# Fitting a minibinder to an abasic site processing protein

Tryptophan, proline, lysine and arginine sit close together on this surface of the abasic site processing protein from Actinomycetaceae. That mixture poses a chemical problem: covering nonpolar rings releases water, while covering charged groups takes away water that they need. Our binder, a helical protein of 77 residues, has to manage both.

Target sequence: MCGRYATFTRLDEQPGLFDLDVITEDVAARPQNWNVAPTTGVPIIVERYDDGLSREAHLAHWGLLPPWAKDKSFSAKMINARSETVAEKKSFAPSLKKRRCIVPADGYYEWKKVGSAKQPYYISRTDGQPLAFAGLYSWWKDGDAWLLSTTIITKAAEQLADIHERVPVILDQEDFSDWLDPQEENPDAALEIISHPNPDLNAIPVRKDVGKVGVNSPENIVEIPAEDVIG

Starting binder sequence: MDFLGLSEEGLDEIMREEYREFFKMTLIDKSKELKKNGEEFDFDKEFKKFKKEYGKNPLFDDVLNHYDEFKEFIESL

Here is the predicted structure of the unmutated complex.
């Protein structure tokens, strides 16, 4: 399960990282977060036509809620979508066809199981570029209010399998336009893109405090001394 | 609240489309299950089950408006 990540690069200060045309006020105002948790508000990047093609960052609830969900609590089990079944799951298949997004991140966390203990790792690109998680989004109506929600697509680990068996699908920049294309509705095109290997990733062991939800500090991504690493 | 530039009418149409797709996928899954077991598919029976479970959702009227379309679709498989 990919359930924790960091977003400390300010998209409003570097919109060119994703070639953003629009950044909503709530995304721009969002504080840096070295410990993003499920069921919180997160930036997503979409494309839509608005007098020409526009690439935009919007705030979404992490935990996808399809329109037929009976209440908001459903979102807690919808934080990831497995690429192996995404085209066949009622929760995800319509979004795979029509509502694909990028979830931007600086890096993410995974916990390596070592006996009865767990060692957290911070995982990021070796080339220092941001992560572009392949995501899906949907709309849900809570009474009179609309909620935009998202999920992150995962796959079997290609690298770092000794840390965890699942990894987020991470897009290369050359795939952004085809993935985000609002006019492409053939799910086979989307499945082809998410079959591409992830970019090269680096993993560093980090402090256990990152496991505590709400611990928001740049210290979360500082490599710990080798003698402190579990295992 | 930012609707990705969509009107409330546009969002409502997205909701209706997804609910129709959800029902269509439910029918396909049930049809495959019954075929695997050598059992007959009965659209009216499955529609009644779906109505019992989801009929309180106001988008359900949209499924009723497309009843014949769904029946024709699944029977053509």
């Amino acid at each position: 399960m990919c359930g924790r990540y960091a977003t400390f690069t300010r998209l409003d200060e570097q919109p060119g990282l994703f070639d953003l045309d629009v950044i909503t006020e709530d995304v721009a105002a969002r504080p840096q977060n070295w410990n993003v948790a499920p069921t919180t508000g997160v930036p997503i990047i979409v494309e839509r036509y608005d007098d020409g093609l526009s690439r935009e960052a919007h705030l979404a609830h992490w935990g996808l809620l399809p329109p037929w969900a009976k209440d908001k609590s459903f979102s807690a089990k919808m934080i990831n979508a497995r690429s192996e079944t995404v085209a066949e799951k009622k929760s995800f298949a319509p979004s795979l066809k029509k509502r694909r997004c990028i979830v931007p991140a600086d890096g993410y966390y995974e916990w390596k199981k070592v006996g009865s203990a767990k060692q957290p790792y911070y995982i990021s690109r070796t080339d220092g570029q941001p992560l572009a998680f392949a995501g899906l989004y949907s709309w849900w109506k809570d009474g009179d209010a609309w909620l935009l929600s998202t999920t992150i697509i995962t796959k079997a680990a290609e690298q770092l399998a000794d840390i965890h068996e699942r990894v987020p699908v991470i897009l290369d920049q050359e795939d952004f336009s085809d993935w985000l294309d609002p006019q492409e509705e053939n799910p086979d095109a989307a499945l082809e893109i998410i079959s591409h290997p992830n970019p090269d990733l680096n993993a560093i062991p980090v402090r256990k405090d990152v496991g505590k939800v709400g611990v928001n500090s740049p210290e979360n991504i500082v490599e710990i001394p080798a003698e402190d690493v579990i295992g | 609240m930012d609707f990705l530039g969509l009107s409330e009418e546009g969002l409502d149409e997205i909701m209706r489309e997804e609910y129709r797709e959800f029902f269509k996928m439910t029918l396909i899954d049930k049809s495959k299950e019954l075929k695997k077991n050598g059992e007959e598919f009965d659209f009216d029976k499955e529609f009644k089950k779906f109505k019992k479970e989801y009929g309180k959702n106001p988008l359900f009227d949209d499924v009723l408006n497309h009843y014949d379309e769904f029946k024709e679709f699944i029977e053509s498989l």

Every structure and binding outcome here is computed, and nothing has been measured.

In the starting model, the binder's N-terminal loop lies against target strands carrying Val46, His58, Tyr137, Trp139 and Trp146. Its first helix runs past target Pro67 and Trp68 toward Lys90, Pro94 and Arg99, and its second helix reaches target Lys70. Each design is built on and compared with the current lead, the best design so far, which at first is the starting binder.

## The helices and the N-terminal edge

With Leu11Phe/Glu18Ala/Glu53Ala, the predicted affinity of the binder for the target falls sharply. In the current lead, Leu11 rests on target Trp139 and Trp146, Glu18 pairs with target Arg99 and hydrogen-bonds to Ser138, and Glu53 pairs with target Lys70. The variant cannot be placed reliably on the target, so its contacts are unknown. Removing the charged partners is a plausible cause, though the larger ring at position 11 may share the blame. The starting binder remains the lead.

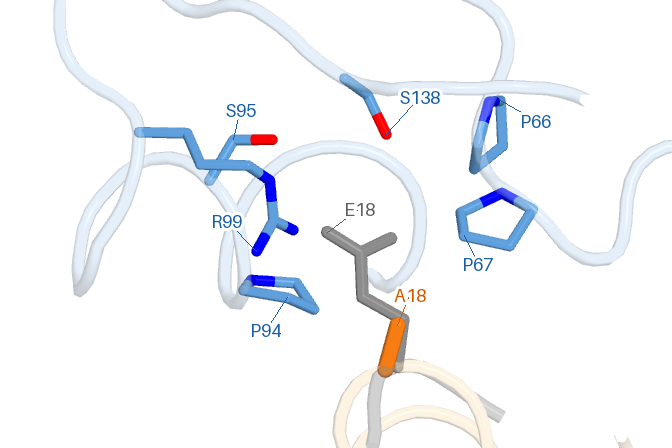
Glu18Ala near target Pro67, Pro94, Arg99 and Ser138, with the old side chain in gray, the new one in orange and target residues in blue. Dashes in these pictures mark polar contacts in a single prediction; the description keeps to bonds found in a majority of the models.

If you make Asp2His in this binder, predicted binding stays about where it was. This loop residue gives up its hydrogen bond to target His58 for one to Asp26 and a backbone hydrogen bond with Trp139, while binder Glu8 gains a bond to target Trp146. The exchange seems roughly even, and Asp2 stays.

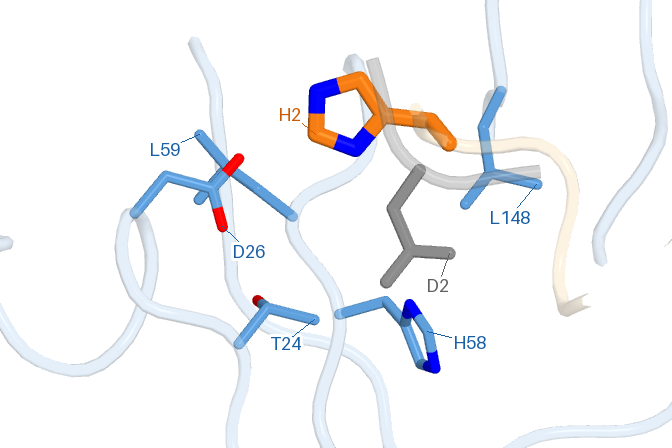
Asp2His beside target Asp26, His58 and Leu148.

In this model, Leu59Phe appears to leave the binder far better at binding the target. Leucine at this position in the third helix only grazes target Pro67, whereas phenylalanine lies against Pro67, Lys141 and Trp146. The larger, flat side chain probably fills space that leucine leaves open. Elsewhere, binder Met1 reaches target Trp139, binder Asp2 pairs with target Arg48 while nearing the like charge of Glu56, and binder Glu17 loses its salt bridge to target Lys98. This design becomes the current lead.

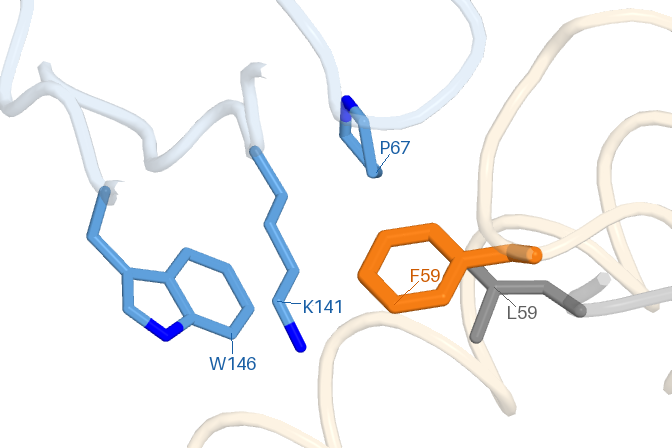
Leu59Phe with target Pro67, Lys141 and Trp146.

## Along the target's strands and the Trp68 loop

The interaction between the target and the Phe3Val/Glu8His/Tyr19Asp variant is predicted to suffer badly. Binder Phe3 spans target Trp139 and Trp146, but valine reaches only Trp146. His8 still touches that ring without the hydrogen bond that Glu8 makes in the lead. Asp19 gains a hydrogen bond to the backbone of target Trp68, yet puts a charge where an aromatic ring was. Poorer coverage of the tryptophans is a reasonable explanation, although no mutation is isolated here. None is kept.

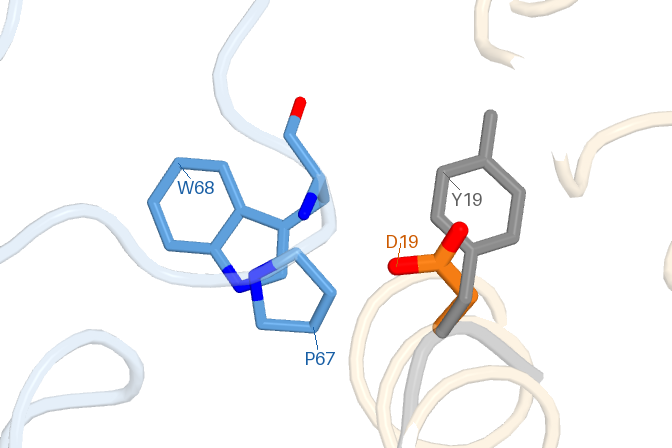
Tyr19Asp next to target Pro67 and Trp68.

Leu4Glu is expected to leave the binder holding the target much less tightly. Leu4 sits in a largely nonpolar pocket formed by target Val46, His58, Tyr137, Trp139 and Leu148. Glutamate stays out of it and only brushes target Arg48, presumably because burying a carboxylate costs too much. Binder Phe3 moves toward the vacated site and lets go of target Trp146, showing how one substitution can rearrange its neighbours. The lead keeps Leu4.

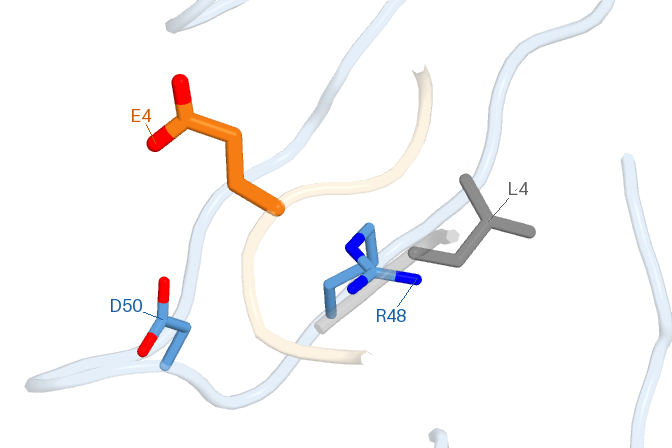
Leu4Glu near target Arg48 and Asp50, with the old binder laid onto the new pose.

Under Met1Gln/Ile14Glu/Tyr19Phe, the modelled interface becomes stronger. Gln1 trades methionine's packing against target Trp139 and Trp146 for a hydrogen bond to the Trp146 backbone. Position 14, previously without a lasting contact, now brings an acid to the fringe of target Arg99. Phe19 rests on target Trp68 as tyrosine did, with no hydroxyl to satisfy. Any of these could help, so the credit cannot be divided. All three are carried forward with Phe59 in the new lead.

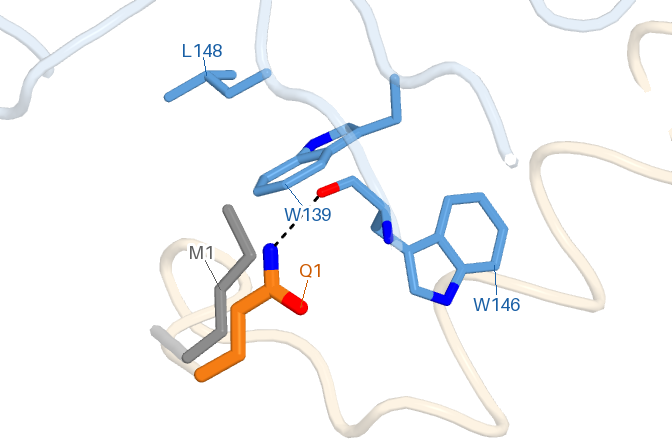
Met1Gln with target Trp139, Trp146 and Leu148.

## The charged rim of the first helix

With Asp29Glu, computed affinity holds about steady. Either acid forms a salt bridge with target Lys90, whose flexible side chain can probably accommodate both lengths. The lead is unchanged.

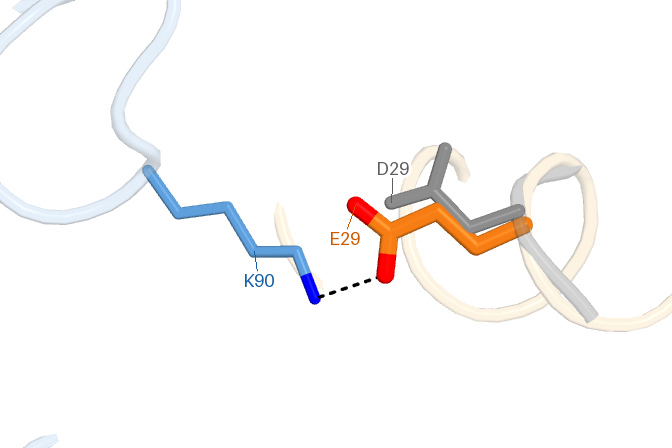
Asp29Glu beside target Lys90.

If you make Asp12Glu, predicted binding stays put. Glutamate preserves the salt bridge to target Lys141 and adds some packing against Trp146. An extra contact does not always bring a gain, perhaps here because a longer chain has more freedom to lose. Asp12 is retained.

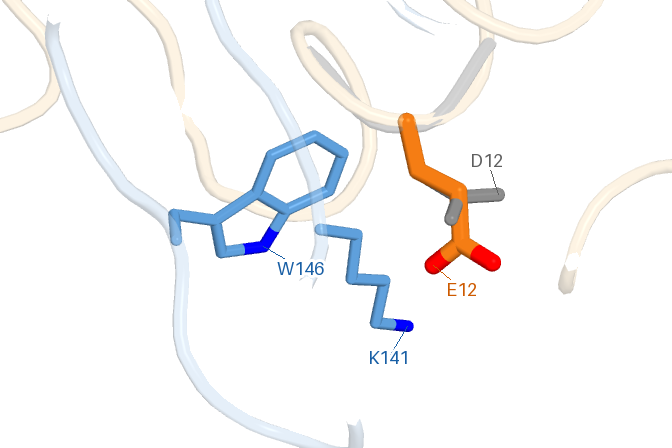
Asp12Glu with target Lys141 and Trp146.

In this model, Glu8Leu appears to leave the binder no better or worse at binding. Glu8 lies against target Trp146 and hydrogen-bonds to it, while leucine hardly reaches the ring. That bond may be worth little because water can supply a similar one. The mutation is not adopted.

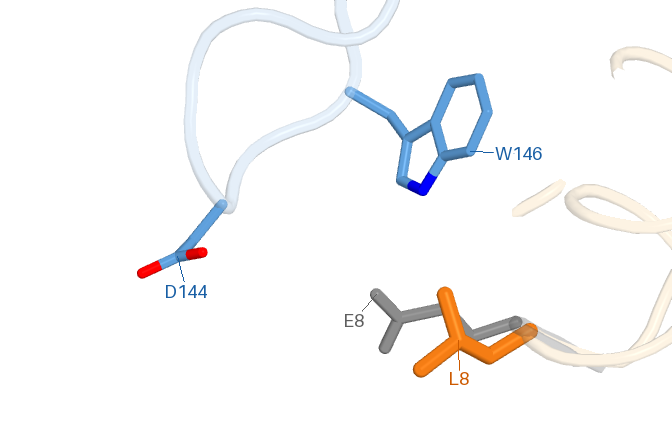
Glu8Leu near target Asp144 and Trp146.

The predicted interaction between the target and the Asp12Glu/Met25Ala/Asp44Glu variant is essentially unaffected. Glu12 again meets target Lys141 and Trp146. Ala25 settles against target Lys90, which methionine only skims, and position 44 in the second helix has no lasting contact with either acid in place. A long side chain at position 25 seems dispensable, but the lead stays as it is.

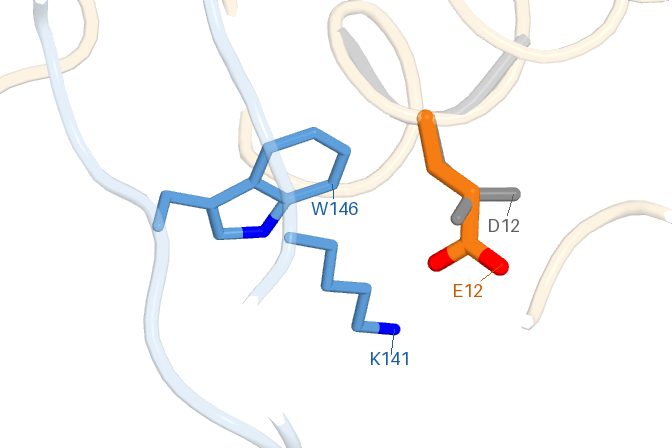
Asp12Glu, from the design that includes Met25Ala, beside target Lys141 and Trp146.

## From the N-terminal loop into the first helix

Ser7Thr is expected to leave the binder bound about as tightly. Neither residue makes a steady contact with the target, so the added methyl group has no evident partner. Ser7 remains.

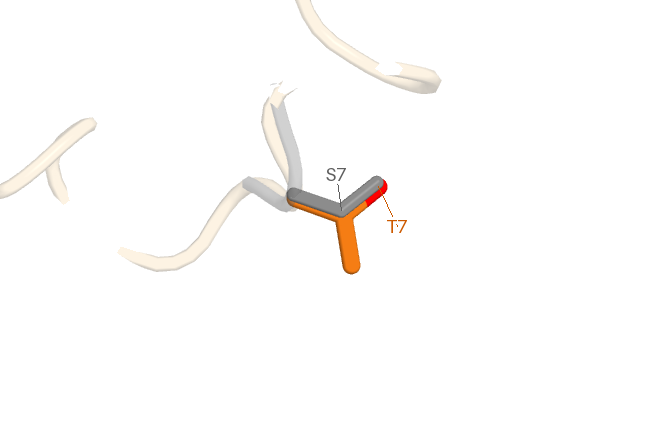
Ser7Thr, with no target residue near enough to be drawn.

Under Leu4Val, the modelled interface becomes neither stronger nor weaker. Valine still touches target Val46 but no longer packs against His58, Tyr137, Trp139 or Leu148, so the contacts alone would suggest a loss. Set beside Leu4Glu, the result implies that nonpolar character matters more here than filling the whole pocket. The lead continues with leucine.

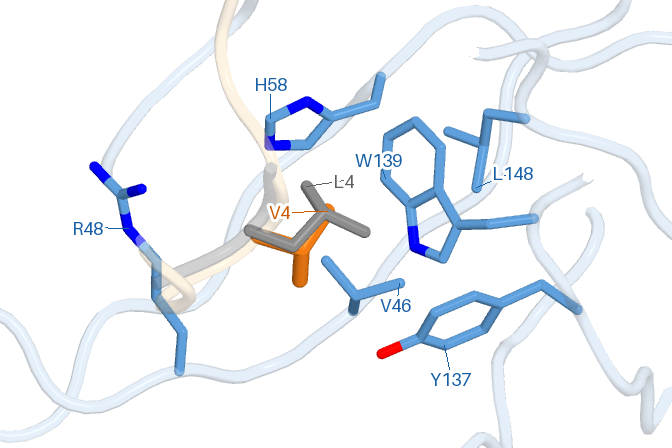
Leu4Val among target Val46, His58, Tyr137, Trp139 and Leu148.

With Glu13Lys, predicted affinity stays roughly level. Neither side chain engages the target in a sustained way, which probably explains why even a charge reversal is tolerated at this position in the first helix. Glu13 is kept.

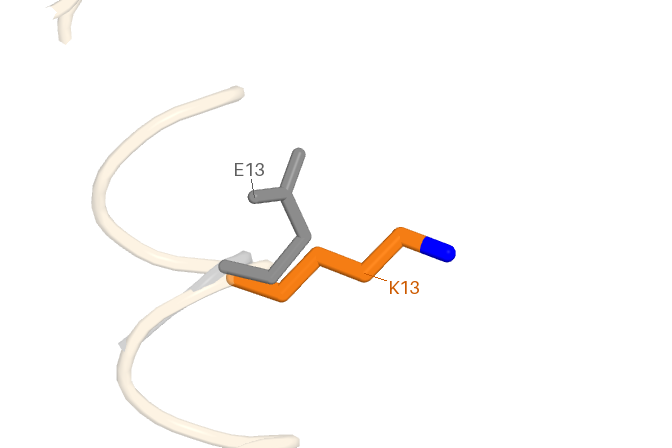
Glu13Lys, with no target residue within drawing range.

## Across the site, from Arg99 to Trp146

If you make Gly5Glu/Glu18Trp/Tyr54Met, predicted binding drops steeply. Glu5 gains packing against target Arg48 and Pro182. Trp18 spreads over target Pro66, Pro67, Ser91, Pro94, Arg99 and Ser138 and hydrogen-bonds to the Lys90 backbone, but cannot form glutamate's salt bridge with Arg99. Binder Glu14 pairs with target Lys98 and Arg99 instead. Met54 loses most of tyrosine's hold on target Trp68 and Lys70. Crowding or lost charge at position 18, the missing ring at 54, or reduced flexibility at 5 could each outweigh the new contacts. The design is set aside.

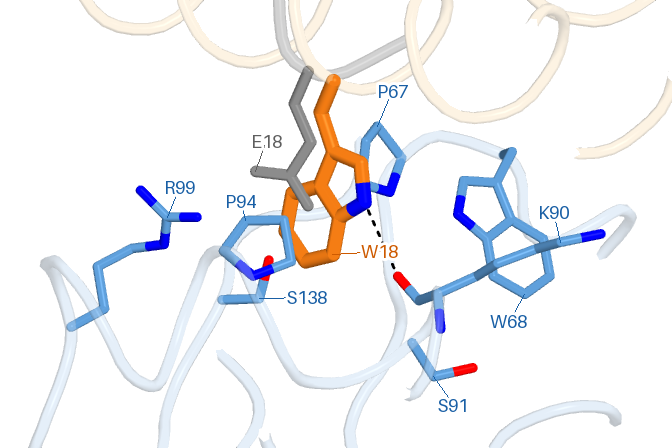
Glu18Trp among target Pro67, Lys90, Ser91, Pro94, Arg99 and Ser138.

In this model, Asp12Glu/Asp44Glu/Asn65Asp appears to bind about as well as the current lead. Glu12 once more pairs with target Lys141 and touches Trp146, while binder positions 44 and 65 have no stable target partner before or after. These mutations are not carried forward.

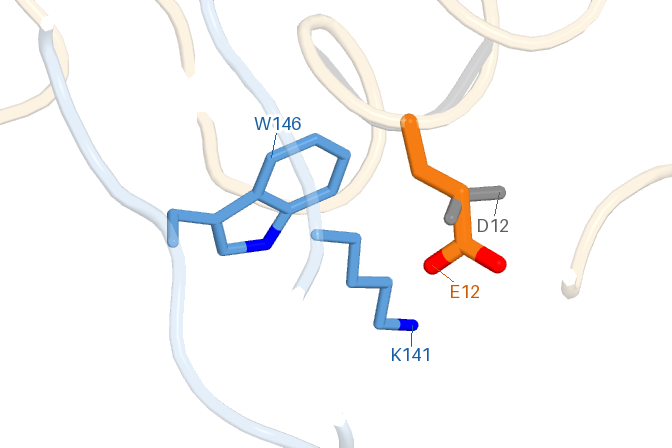
Asp12Glu, from the design that includes Asn65Asp, with target Lys141 and Trp146.

The computed interaction between the target and the Gln1Tyr/Phe3His/Leu11Ala variant suffers heavily. Tyr1 loses the bond to the backbone of target Trp146, His3 holds neither Trp139 nor Trp146, and Ala11 reaches only Trp146. Binder Asp2 and Leu4 also let go of target Arg48 and Val46, respectively. New contacts from binder Leu6 to target Trp139 and from binder Glu14 to target Arg99 do not compensate. Together, the mutations seem to loosen the N-terminal segment's grip on the strands, and the lead stands.

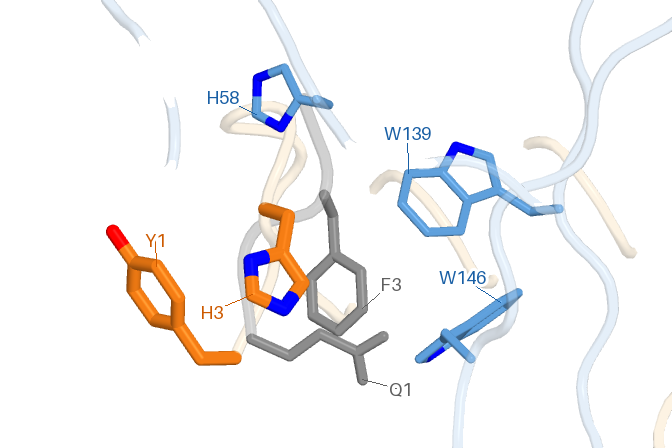
Gln1Tyr and Phe3His near target His58, Trp139 and Trp146.

Asp12Asn/Glu18Lys/Phe59Tyr is expected to leave the binder bound less tightly. Asn12 gives up the salt bridge to target Lys141. Lys18 keeps the packing against target Pro67 and Pro94 and hydrogen-bonds to Ser138, but cannot pair with Arg99. Tyr59 retains target Pro67 while losing Lys141 and Trp146, perhaps because its hydroxyl fits poorly. Binder Glu8 and Glu14 take over the salt bridges to target Lys141 and Arg99, which may soften the loss. The cause cannot be pinned on one mutation, and none is kept.

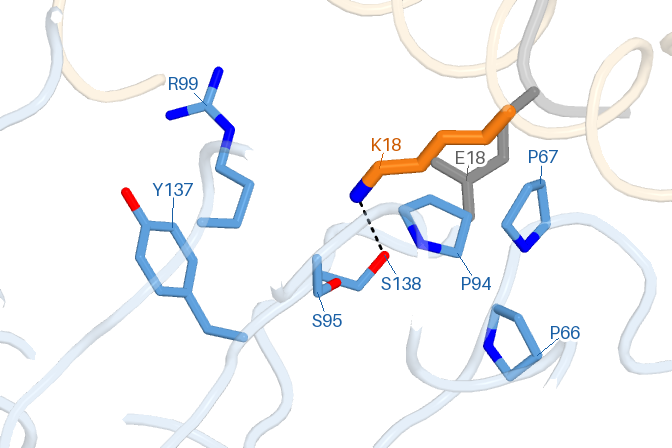
Glu18Lys with target Pro67, Pro94, Arg99 and Ser138.

Under Leu11Phe/Glu18Gln/Glu53Arg, the interface is predicted to become weaker. Phe11 covers the same target tryptophans as leucine. Gln18 keeps the proline contacts but reduces the salt bridge with target Arg99 to a hydrogen bond, and Arg53 scarcely meets target Lys70, whose charge it now shares. Binder Glu14 and Glu17 gain salt bridges, while binder Asp12 loses its own. The drop is milder than with Leu11Phe/Glu18Ala/Glu53Ala, possibly because glutamine preserves glutamate's shape, though those designs come from different leads and also differ at position 53. The current lead is retained.

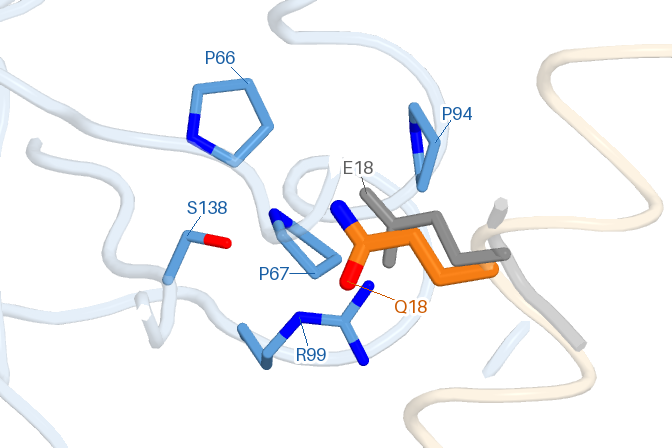
Glu18Gln beside target Pro67, Pro94, Arg99 and Ser138.

## The whole interface

The best design overall is Met1Gln/Ile14Glu/Tyr19Phe/Leu59Phe, which is predicted to bind far better than the starting binder and has a confidently modelled interface.

Final binder sequence: QDFLGLSEEGLDEEMREEFREFFKMTLIDKSKELKKNGEEFDFDKEFKKFKKEYGKNPFFDDVLNHYDEFKEFIESL

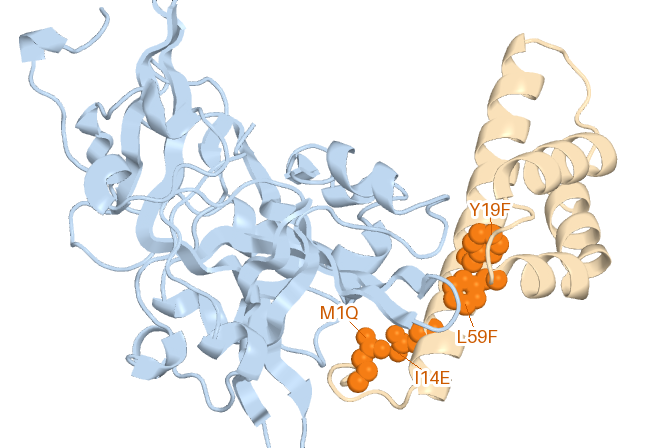
The final complex, with the target in pale blue, the binder in pale orange and the side chains that differ from the start as orange spheres.

The predictions favor a binder that covers the target's tryptophans and prolines with nonpolar side chains. The clearest gain comes from phenylalanine at binder position 59, spanning target Pro67, Lys141 and Trp146. Position 4 calls for a hydrophobic residue near target Val46, and either leucine or valine serves. Evidence from combined mutations supports keeping binder Phe3 and Leu11 against target Trp139 and Trp146, and aromatic rings at binder positions 19 and 54 against target Trp68. Binder Met15 and Phe22 belong to the same nonpolar face but are untested.

Among the polar positions, the models favor glutamate at 18 facing target Arg99 and at 53 facing target Lys70. Every design that replaces either fares worse, although always with other mutations present. Binder Gln1 and Glu14 are worth keeping as a set with Phe19, while the substitutions tried at 7, 13, 25, 29, 44 and 65 make little predicted difference. Above all, the predictions argue against an acid at position 4 and, more tentatively, against shrinking the side chains that cover the tryptophans or removing the negative charges at 18 and 53.